# Fitting a minibinder to a Bacteroidota PAS domain protein

The surface this binder covers combines the target's N-terminal tip and first helix with a second helical stretch, a short acidic loop and the strand that follows. It mixes exposed hydrophobic side chains with charged ones. The target is a PAS domain S-box protein from Bacteroidota, and the binder is a 72-residue miniprotein that meets it with two helices.

Target sequence: MIDLRESQRVKALLENSPENFEQIIEETSLAICVTNQHGNYSAVNENYLRLYGYERDEMIGASFLIVVPEDDQDRLQDLHDIFMKLKDEIMRNWEVKNKDGHTFTISADAGFSPDIMGQPHKVTFIWPDDESDQRRMRER

Starting binder: SKEEIIEQLDLLADRLPKIEKKIAAMEKKMQDKKKKDGEEKKKDKSIYQYLIEQFEIAFKHYEELAEELKKQ

The predicted pose of the binder on its target:
């Protein structure tokens, strides 16, 4: 289960110092992605890269749907679009896939940032449910 | 620890009423007979379902934390 104290701590730092977002998202045990209005990655932290098995340049500019099983992609895009309109805090439990196509489950928290790179973004905080995925996220 | 769980329950206790207010506001908006545009009704229903799901997920998380607190 994701630690909401940790996601809330990072949300507060991003709100107070959005210009420092690159450093802020790295200083946590959570996996973090930052998606623009369209759901394309503007930033990810190292935990996120290790969790999903991508290189940074493979993810930046790509749709977040690359980590979403095909059957769920339309639904998750719709959820992202509604989130960007409502600008709420949301929680999700989801089945996702890494680059190799292995599926695993996550617990996620998300918040809205108006000001990362001067543009609106969704910031998603991720904790994998299984210890094996948690360990892989922390290694390398 | 109990303190860490209680802190998270407090965070959810702040979020859940905010979602409920938005659900209630959407229910009132969807009852307004002035809204006769089919596209607008479909959009409102999608937002309503989103809010219901958001509440259910947050409340389930609250229940799981409350159960974990009892084990402490």
């Amino acid at each position: 289960m994701i630690d909401l104290r940790e996601s809330q701590r990072v949300k507060a730092l991003l709100e107070n110092s959005p210009e420092n977002f690159e450093q802020i998202i790295e200083e946590t045990s959570l996996a973090i992605c930052v998606t623009n209005q369209h759901g394309n990655y503007s930033a990810v932290n190292e935990n996120y890269l290790r969790l999903y098995g991508y290189e940074r340049d493979e993810m930046i500019g790509a749709s977040f749907l690359i980590v979403v099983p095909e059957d769920d992609q339309d639904r998750l895009q719709d959820l992202h679009d509604i989130f960007m309109k409502l600008k709420d805090e949301i929680m999700r439990n989801w089945e996702v896939k890494n680059k190799d196509g292995h599926t695993f489950t996550i617990s996620a928290d998300a918040g809205f940032s108006p000001d990362i790179m001067g543009q609106p973004h969704k910031v998603t905080f991720i904790w994998p449910d299984d210890e094996s995925d948690q360990r892989r996220m922390r290694e390398r | 620890s109990k303190e860490e769980i209680i802190e998270q329950l407090d965070l959810l206790a702040d979020r859940l009423p905010k979602i409920e207010k938005k659900i209630a506001a959407m229910e009132k908006k969807m009852q307004d007979k002035k809204k006769k545009d089919g596209e607008e009704k479909k959009k409102d229903k999608s937002i309503y379902q989103y809010l219901i799901e958001q509440f259910e997920i947050a409340f389930k998380h609250y229940e799981e934390l409350a159960e974990e607190l009892k084990k402490q």

Every structure and binding outcome here is computed from models, and none is measured. Each trial makes one mutation in the binder and is compared with the best design so far, initially the starting sequence.

## The binder's first helix

Is the Lys22 to Leu variant predicted to strengthen or weaken binding to the target?

Result: Predicted to weaken it. Lys22 lies against the target's Asp88 and forms a salt bridge with it. Leucine has no charge to offer that acidic loop and finds no lasting contact, which probably explains the decline.

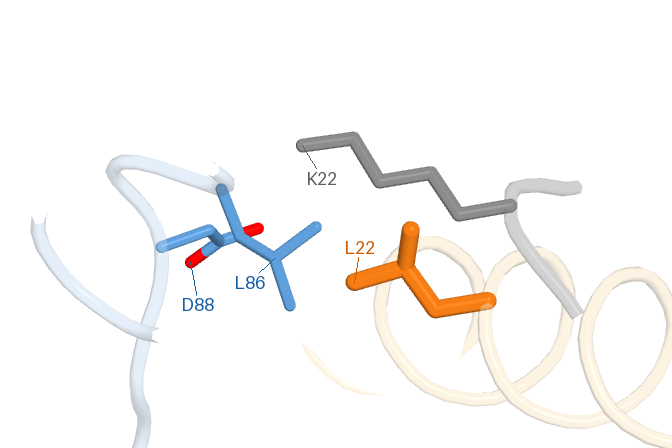
Lys22 to Leu near the target's Leu86 and Asp88, with the old side chain in gray, the new one in orange and target residues in blue. Dashes in these pictures mark polar contacts in a single prediction; the text goes by what most predictions agree on, which may be fewer bonds.

Leu11 to Arg: keep or toss?

Result: Toss; predicted binding worsens. Leu11 rests on Leu4 and Gln8 in the target's first helix. Arginine holds only the Gln8 contact, suggesting that a long, charged side chain is a poor partner for the target's hydrophobic Leu4.

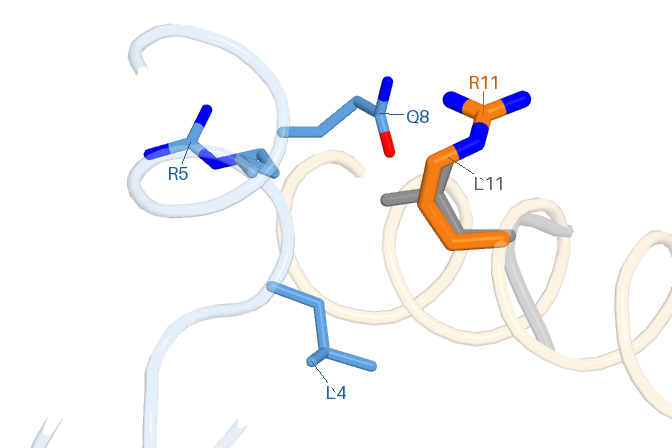
Leu11 to Arg beside the target's Leu4, Arg5 and Gln8.

Does Arg15 to Ile reduce binding to the target?

Result: Yes, the predicted drop is large. Although it sits near the target's positive Lys11, Arg15 forms salt bridges with two target acids, Glu89 and Asp109. Isoleucine merely grazes Glu89. The two lost bridges seem to outweigh any relief from repulsion.

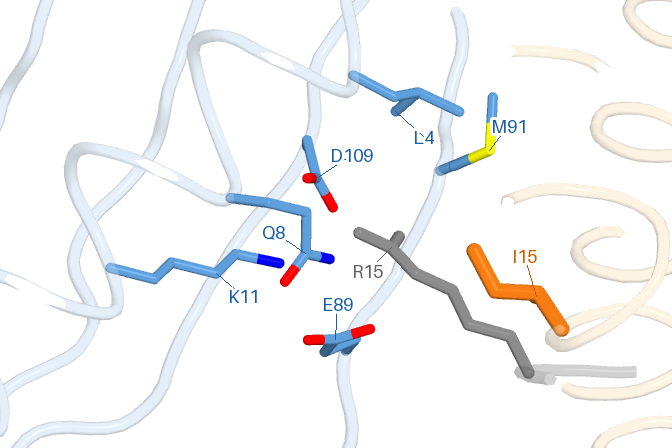
Arg15 to Ile among target residues including Lys11, Glu89 and Asp109.

## Along the target's loop and strand

If we introduce Leu51 to Tyr, should we expect the binder to improve?

Result: Yes, improvement is expected. Leu51, on the binder's second helix, sits against the target's Leu86. Tyrosine preserves that contact and adds a hydrogen bond to the target's Asp88, although the binder's Lys22 stops packing against that residue. A ring tipped with a hydroxyl plausibly suits this boundary between oily and acidic surface. Tyr51 is carried forward in the best design so far.

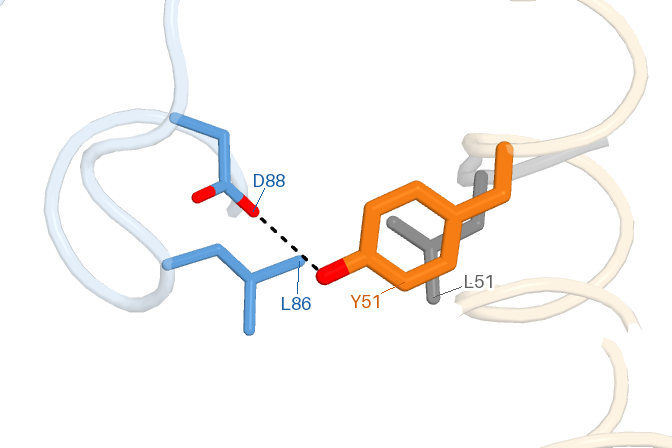
Leu51 to Tyr beside the target's Leu86 and Asp88.

Is Tyr50 to Phe predicted to strengthen or weaken binding?

Result: Predicted to weaken it. Tyr50 spans a hydrophobic patch made of the target's Leu79, Ile82, Leu86 and Ile90. Phenylalanine, the same ring without the hydroxyl, loses touch with Leu79, so tyrosine's extra reach may matter.

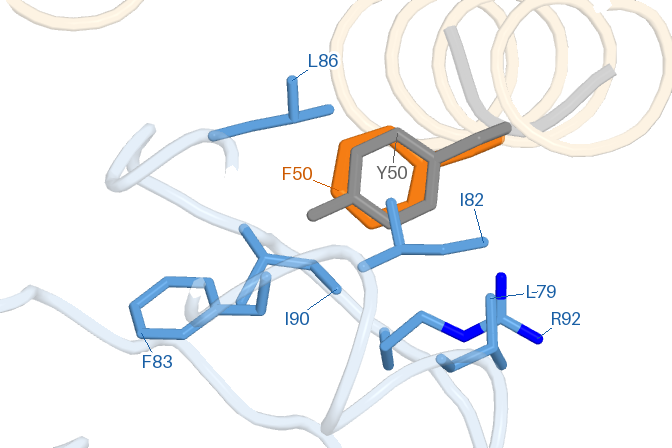
Tyr50 to Phe among target residues including Leu79, Ile82, Leu86 and Ile90.

Leu12 to Tyr: keep or toss?

Result: Toss; modelled binding falls sharply. Leu12, on the binder's first helix, touches the target's Leu4. Tyrosine also reaches the target's Met1 and Met91 and hydrogen-bonds to its Ile2 backbone. However, the binder's Glu4 and Gln8 stop packing on the target's Arg5, and the binder's Leu11 leaves the target's Gln8. The larger ring may win its contacts by unsettling its neighbors.

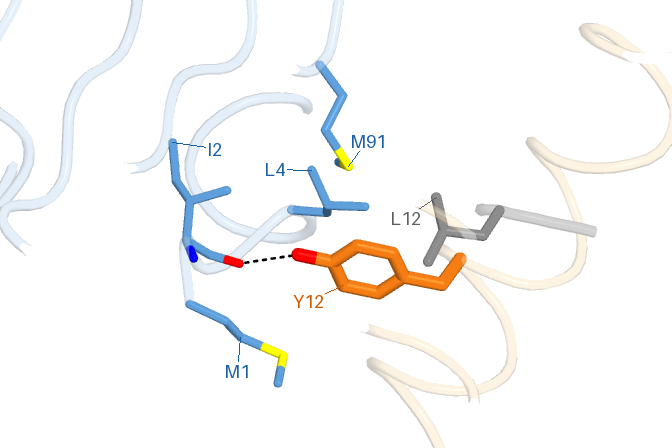
Leu12 to Tyr with the target's Met1, Ile2, Leu4 and Met91.

Does Ile57 to Met reduce binding?

Result: Yes, and by a wide predicted margin. From the binder's second helix, Ile57 leans on Met91 and Arg92 in the target's strand. Methionine keeps Arg92 but trades Met91 for Asn93. The longer, flexible chain may fit less snugly, though this small shift does not fully explain so large a loss.

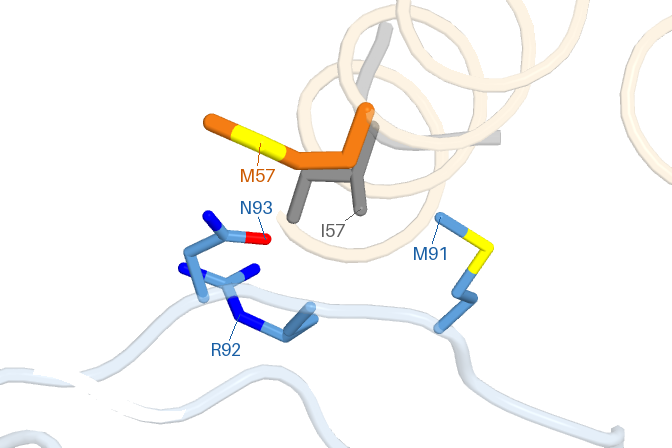
Ile57 to Met against the target's Met91, Arg92 and Asn93.

If we introduce Arg15 to Ala, should we expect an improvement?

Result: No, expect a steep decline. Alanine gives up the salt bridges to the target's Glu89 and Asp109 and only brushes its Ile90. The binder's Tyr50 and Gln54 also exchange some hydrophobic packing for hydrogen bonds to the target's backbone. Together with the isoleucine trial, this points to a need for arginine's charge and reach.

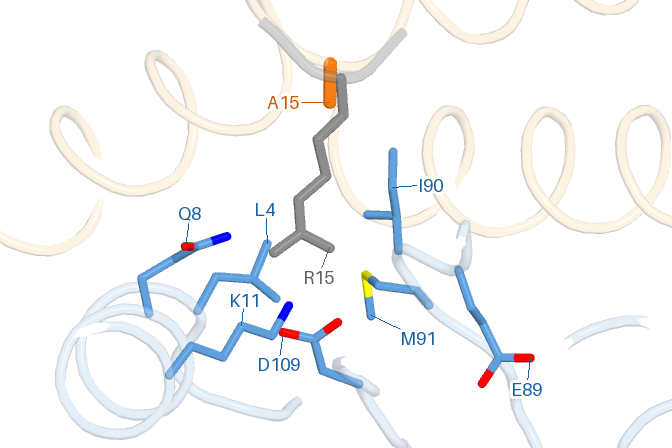
Arg15 to Ala among target residues including Glu89, Ile90 and Asp109.

Is Ile57 to Phe predicted to strengthen or weaken binding?

Result: Predicted to weaken it. The ring retains the target's Met91 and Arg92 and extends to its Asn93 and Ser107. Among other shifts, the binder's Tyr50 lets go of the target's Ile82 and Leu86. Extra bulk here may disturb how the helix sits farther along.

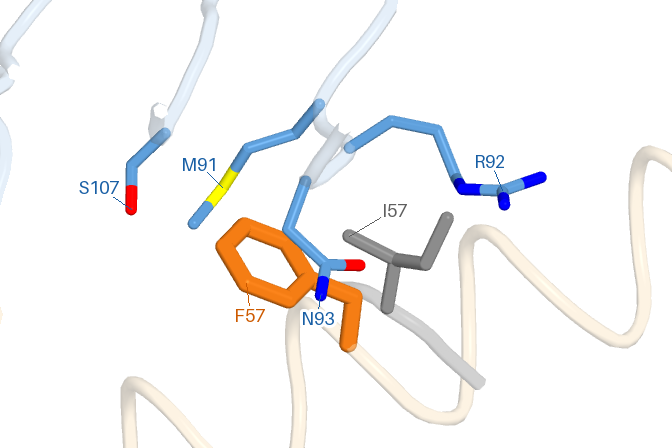
Ile57 to Phe with the target's Met91, Arg92, Asn93 and Ser107.

## Around the target's N-terminus

Glu4 to Tyr: keep or toss?

Result: Toss; computed binding worsens. Near the start of the binder's first helix, Glu4 forms a salt bridge with the target's Arg5. Tyrosine lies against the target's Asp3 and Arg5, but a neutral ring apparently cannot make up for the charge pair.

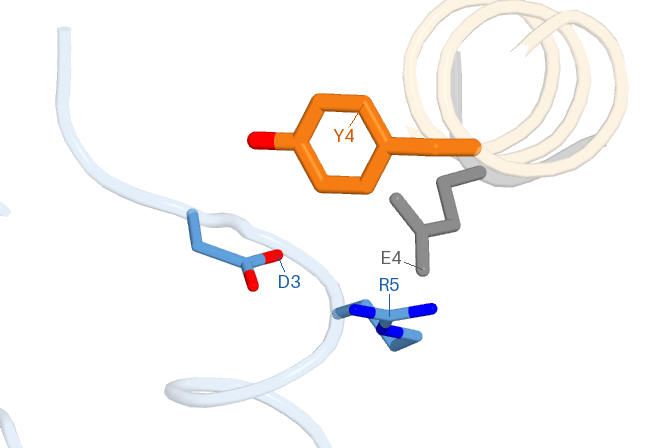
Glu4 to Tyr beside the target's Asp3 and Arg5.

Does His61 to Leu reduce binding?

Result: Yes, it is predicted to. His61, late in the binder's second helix, touches the target's Met1 and Met91, and so does leucine. The binder's Leu11 and Arg15 lose some packing, but the contacts give no clear reason for the decline.

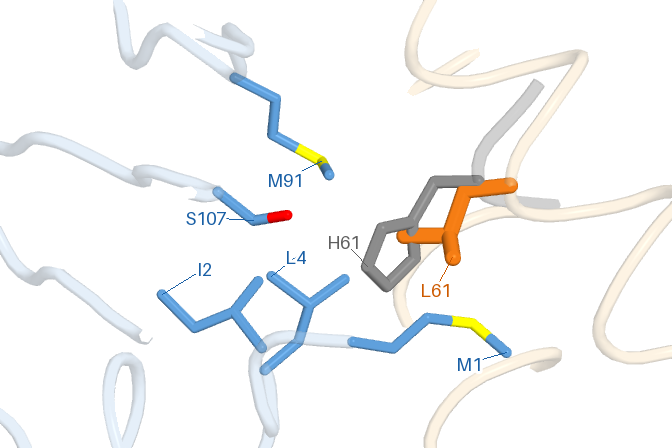
His61 to Leu among target residues including Met1 and Met91.

If we introduce Leu65 to Arg, should we expect an improvement?

Result: No, expect a large decline. Leu65, one helical turn farther on, covers the target's Met1. Arginine makes no stable contact, and the binder shifts on the target, with its Arg15 losing the bridge to the target's Glu89 and gaining one to Asp88. The hydrophobic contact with Met1 may help hold the whole binder in place.

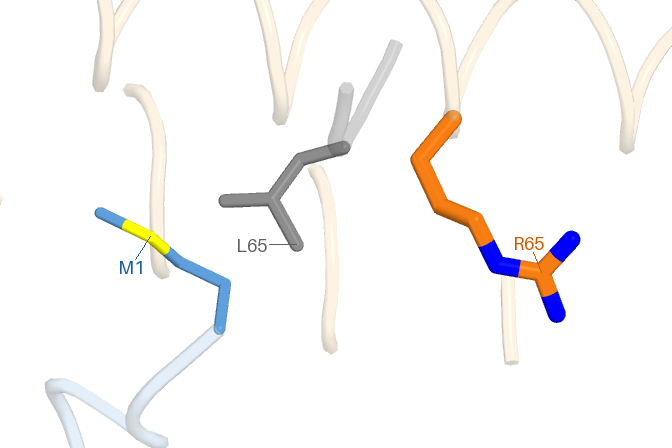
Leu65 to Arg near the target's Met1.

## The middle of the binder's second helix

Is Ile57 to Asp predicted to strengthen or weaken binding?

Result: Neither; predicted binding stays about the same, and Ile57 remains. Aspartate loses the target's Met91 but forms a salt bridge with its Arg92 and a hydrogen bond to its Asn93 backbone. These may repay the lost packing. Alongside the methionine and phenylalanine trials, this suggests that compactness matters more here than hydrophobicity.

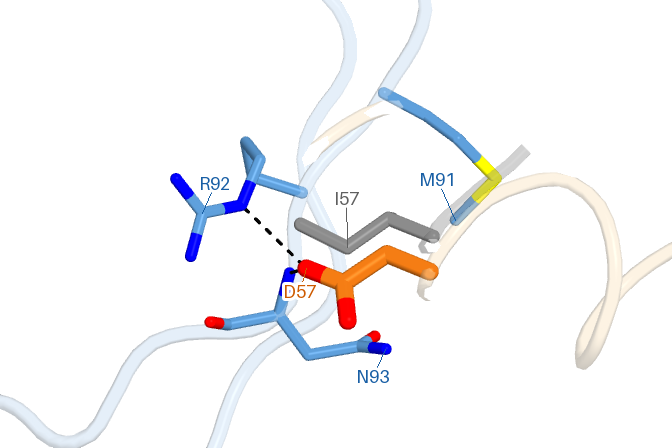
Ile57 to Asp against the target's Met91, Arg92 and Asn93.

Ala58 to Ser: keep or toss?

Result: Either, as predicted binding hardly moves, so Ala58 stays. Both side chains only skim the target's Met91, and the added hydroxyl finds no partner on the target.

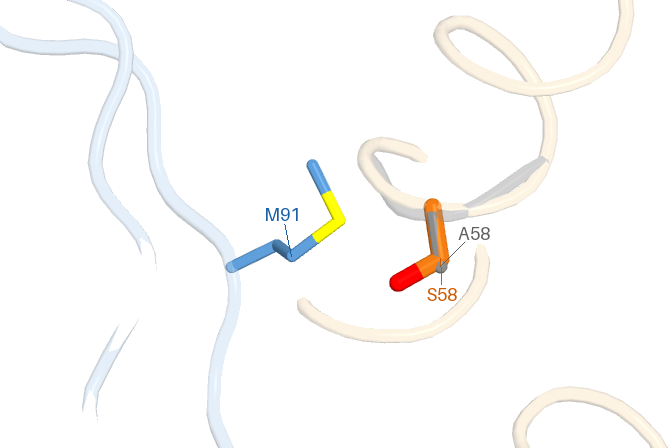
Ala58 to Ser near the target's Met91.

Does Ile47 to Val reduce binding?

Result: No, binding is predicted to hold, and Ile47 is retained. In the best design so far, it makes only glancing contact with the target's Leu86. Valine does the same, so trimming one carbon seems to cost little.

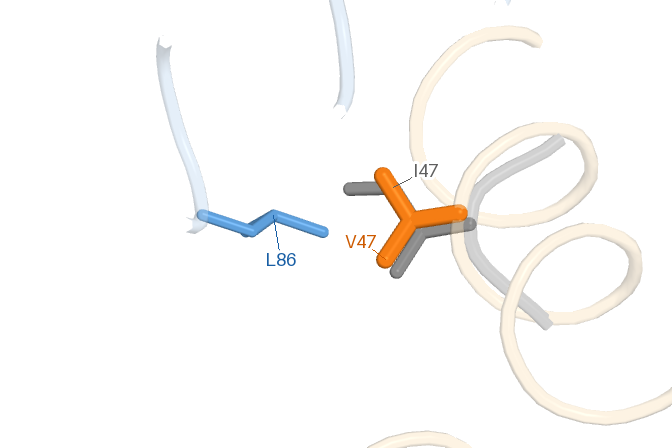
Ile47 to Val near the target's Leu86.

## The target's first helix and strand

If we introduce Leu11 to Gln, should we expect an improvement?

Result: No, expect a decline. Glutamine keeps leucine's contacts with the target's Leu4 and Gln8 and even adds a hydrogen bond to the Leu4 backbone. Since arginine also fares worse, the likely lesson is that this spot prefers a nonpolar side chain.

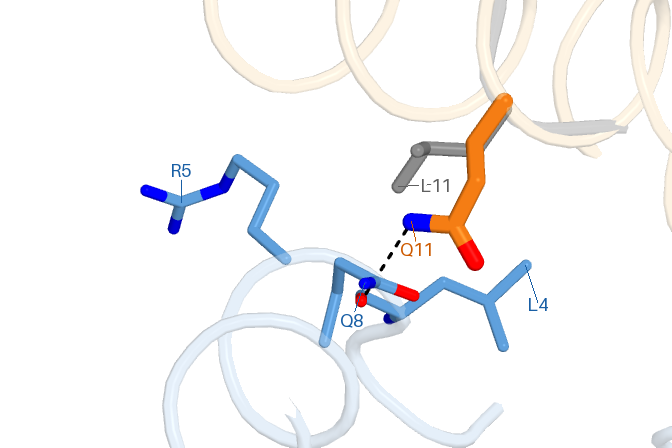
Leu11 to Gln beside the target's Leu4, Arg5 and Gln8.

Is Gln8 to Pro in the binder predicted to strengthen or weaken binding?

Result: Predicted to weaken it. The binder's Gln8 lies against the target's Asp3 and Arg5 and hydrogen-bonds to its Leu4 backbone. Proline keeps only the Arg5 contact. It cannot donate a hydrogen bond and tends to distort helices, and either could contribute.

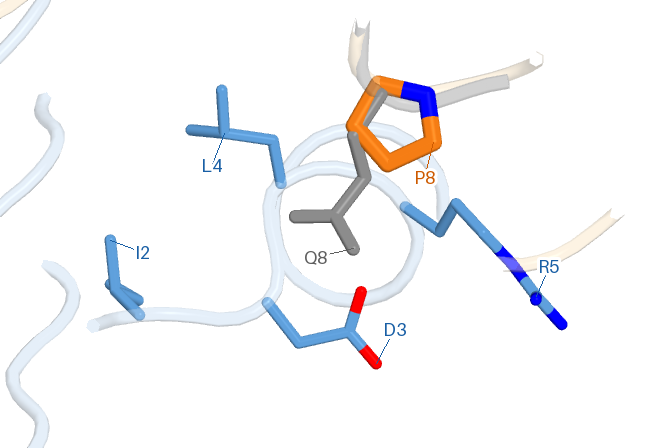
The binder's Gln8 to Pro with the target's Ile2, Asp3, Leu4 and Arg5.

Gln54 to Thr: keep or toss?

Result: Keep; predicted binding improves. Gln54, midway along the binder's second helix, touches the target's Ile90 and hydrogen-bonds to its Met91 backbone. Threonine packs against both and hydrogen-bonds to the target's Arg92 instead. The binder's Tyr50 also gains contact with the target's Phe83 and hydrogen bonds to its Arg92 and Asp88 backbone. The shorter side chain may let the helix settle closer. Thr54 joins Tyr51 in the best design so far.

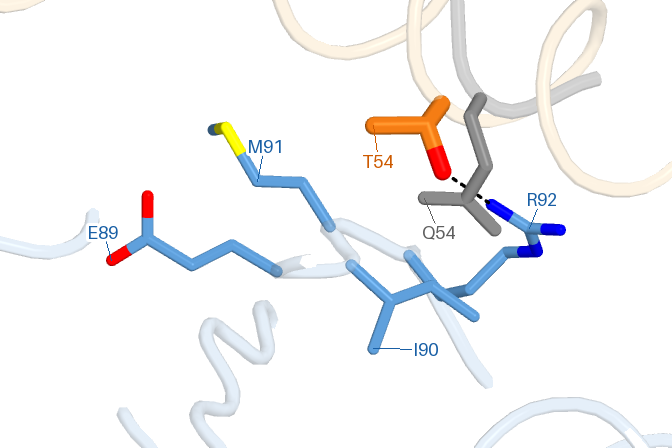
Gln54 to Thr along the target's Glu89, Ile90, Met91 and Arg92.

Does Ala58 to Thr reduce binding?

Result: No, modelled binding is about level, and Ala58 stays. Like alanine and serine, threonine scarcely reaches the target's Met91. A few contacts elsewhere lapse, including the hydrogen bond from the binder's Tyr50 to the target's Asp88 backbone, with no evident cost.

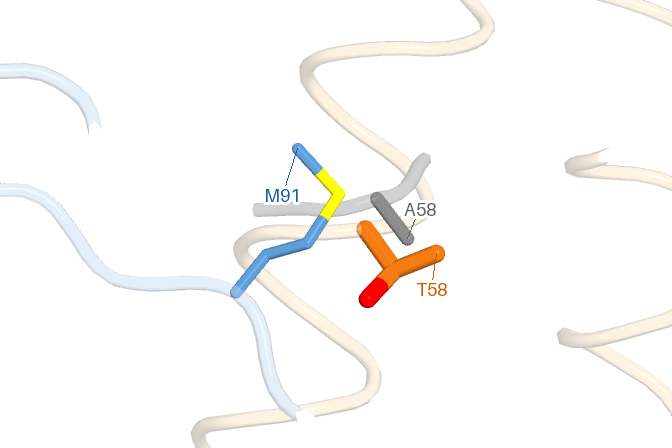
Ala58 to Thr near the target's Met91.

## The whole interface

The best design overall carries two mutations, Leu51 to Tyr and Gln54 to Thr. It is predicted to bind far better than the starting design, and its interface is modelled with confidence.

Final binder: SKEEIIEQLDLLADRLPKIEKKIAAMEKKMQDKKKKDGEEKKKDKSIYQYYIETFEIAFKHYEELAEELKKQ

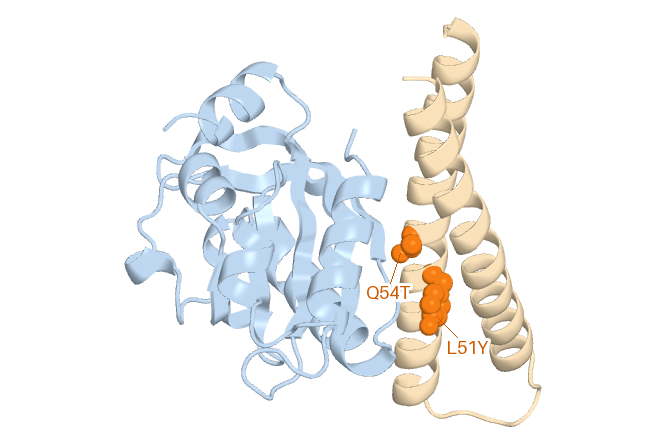
The final complex, with the target in pale blue, the binder in pale orange and the changed side chains as orange spheres.

On the binder's first helix, the predictions favor matched charges: Arg15 for the target's Glu89 and Asp109, Lys22 for its Asp88, and Glu4 for its Arg5. Between these, the binder's Leu11 and Leu12 cover the target's Leu4, while the binder's Gln8 hydrogen-bonds to that residue's backbone.

On the second helix, they favor side chains that combine packing with hydrogen bonding. The binder's Tyr50 covers the target's hydrophobic patch from Leu79 to Ile90, Tyr51 links the target's Leu86 and Asp88, and a small Thr54 fits against the strand. Position 57 does best with something compact, either isoleucine or aspartate. The binder's His61 and Leu65 are worth keeping against the target's Met1, whereas positions 47 and 58 tolerate the modest changes tried.

The predictions argue against removing those salt bridges, adding bulk at binder positions 12 or 57, putting proline at 8, or placing a polar side chain at 11 or arginine at 65. On this surface, a side chain that touches more of the target is often still predicted to bind worse, so each new contact has to be weighed against what its neighbors lose.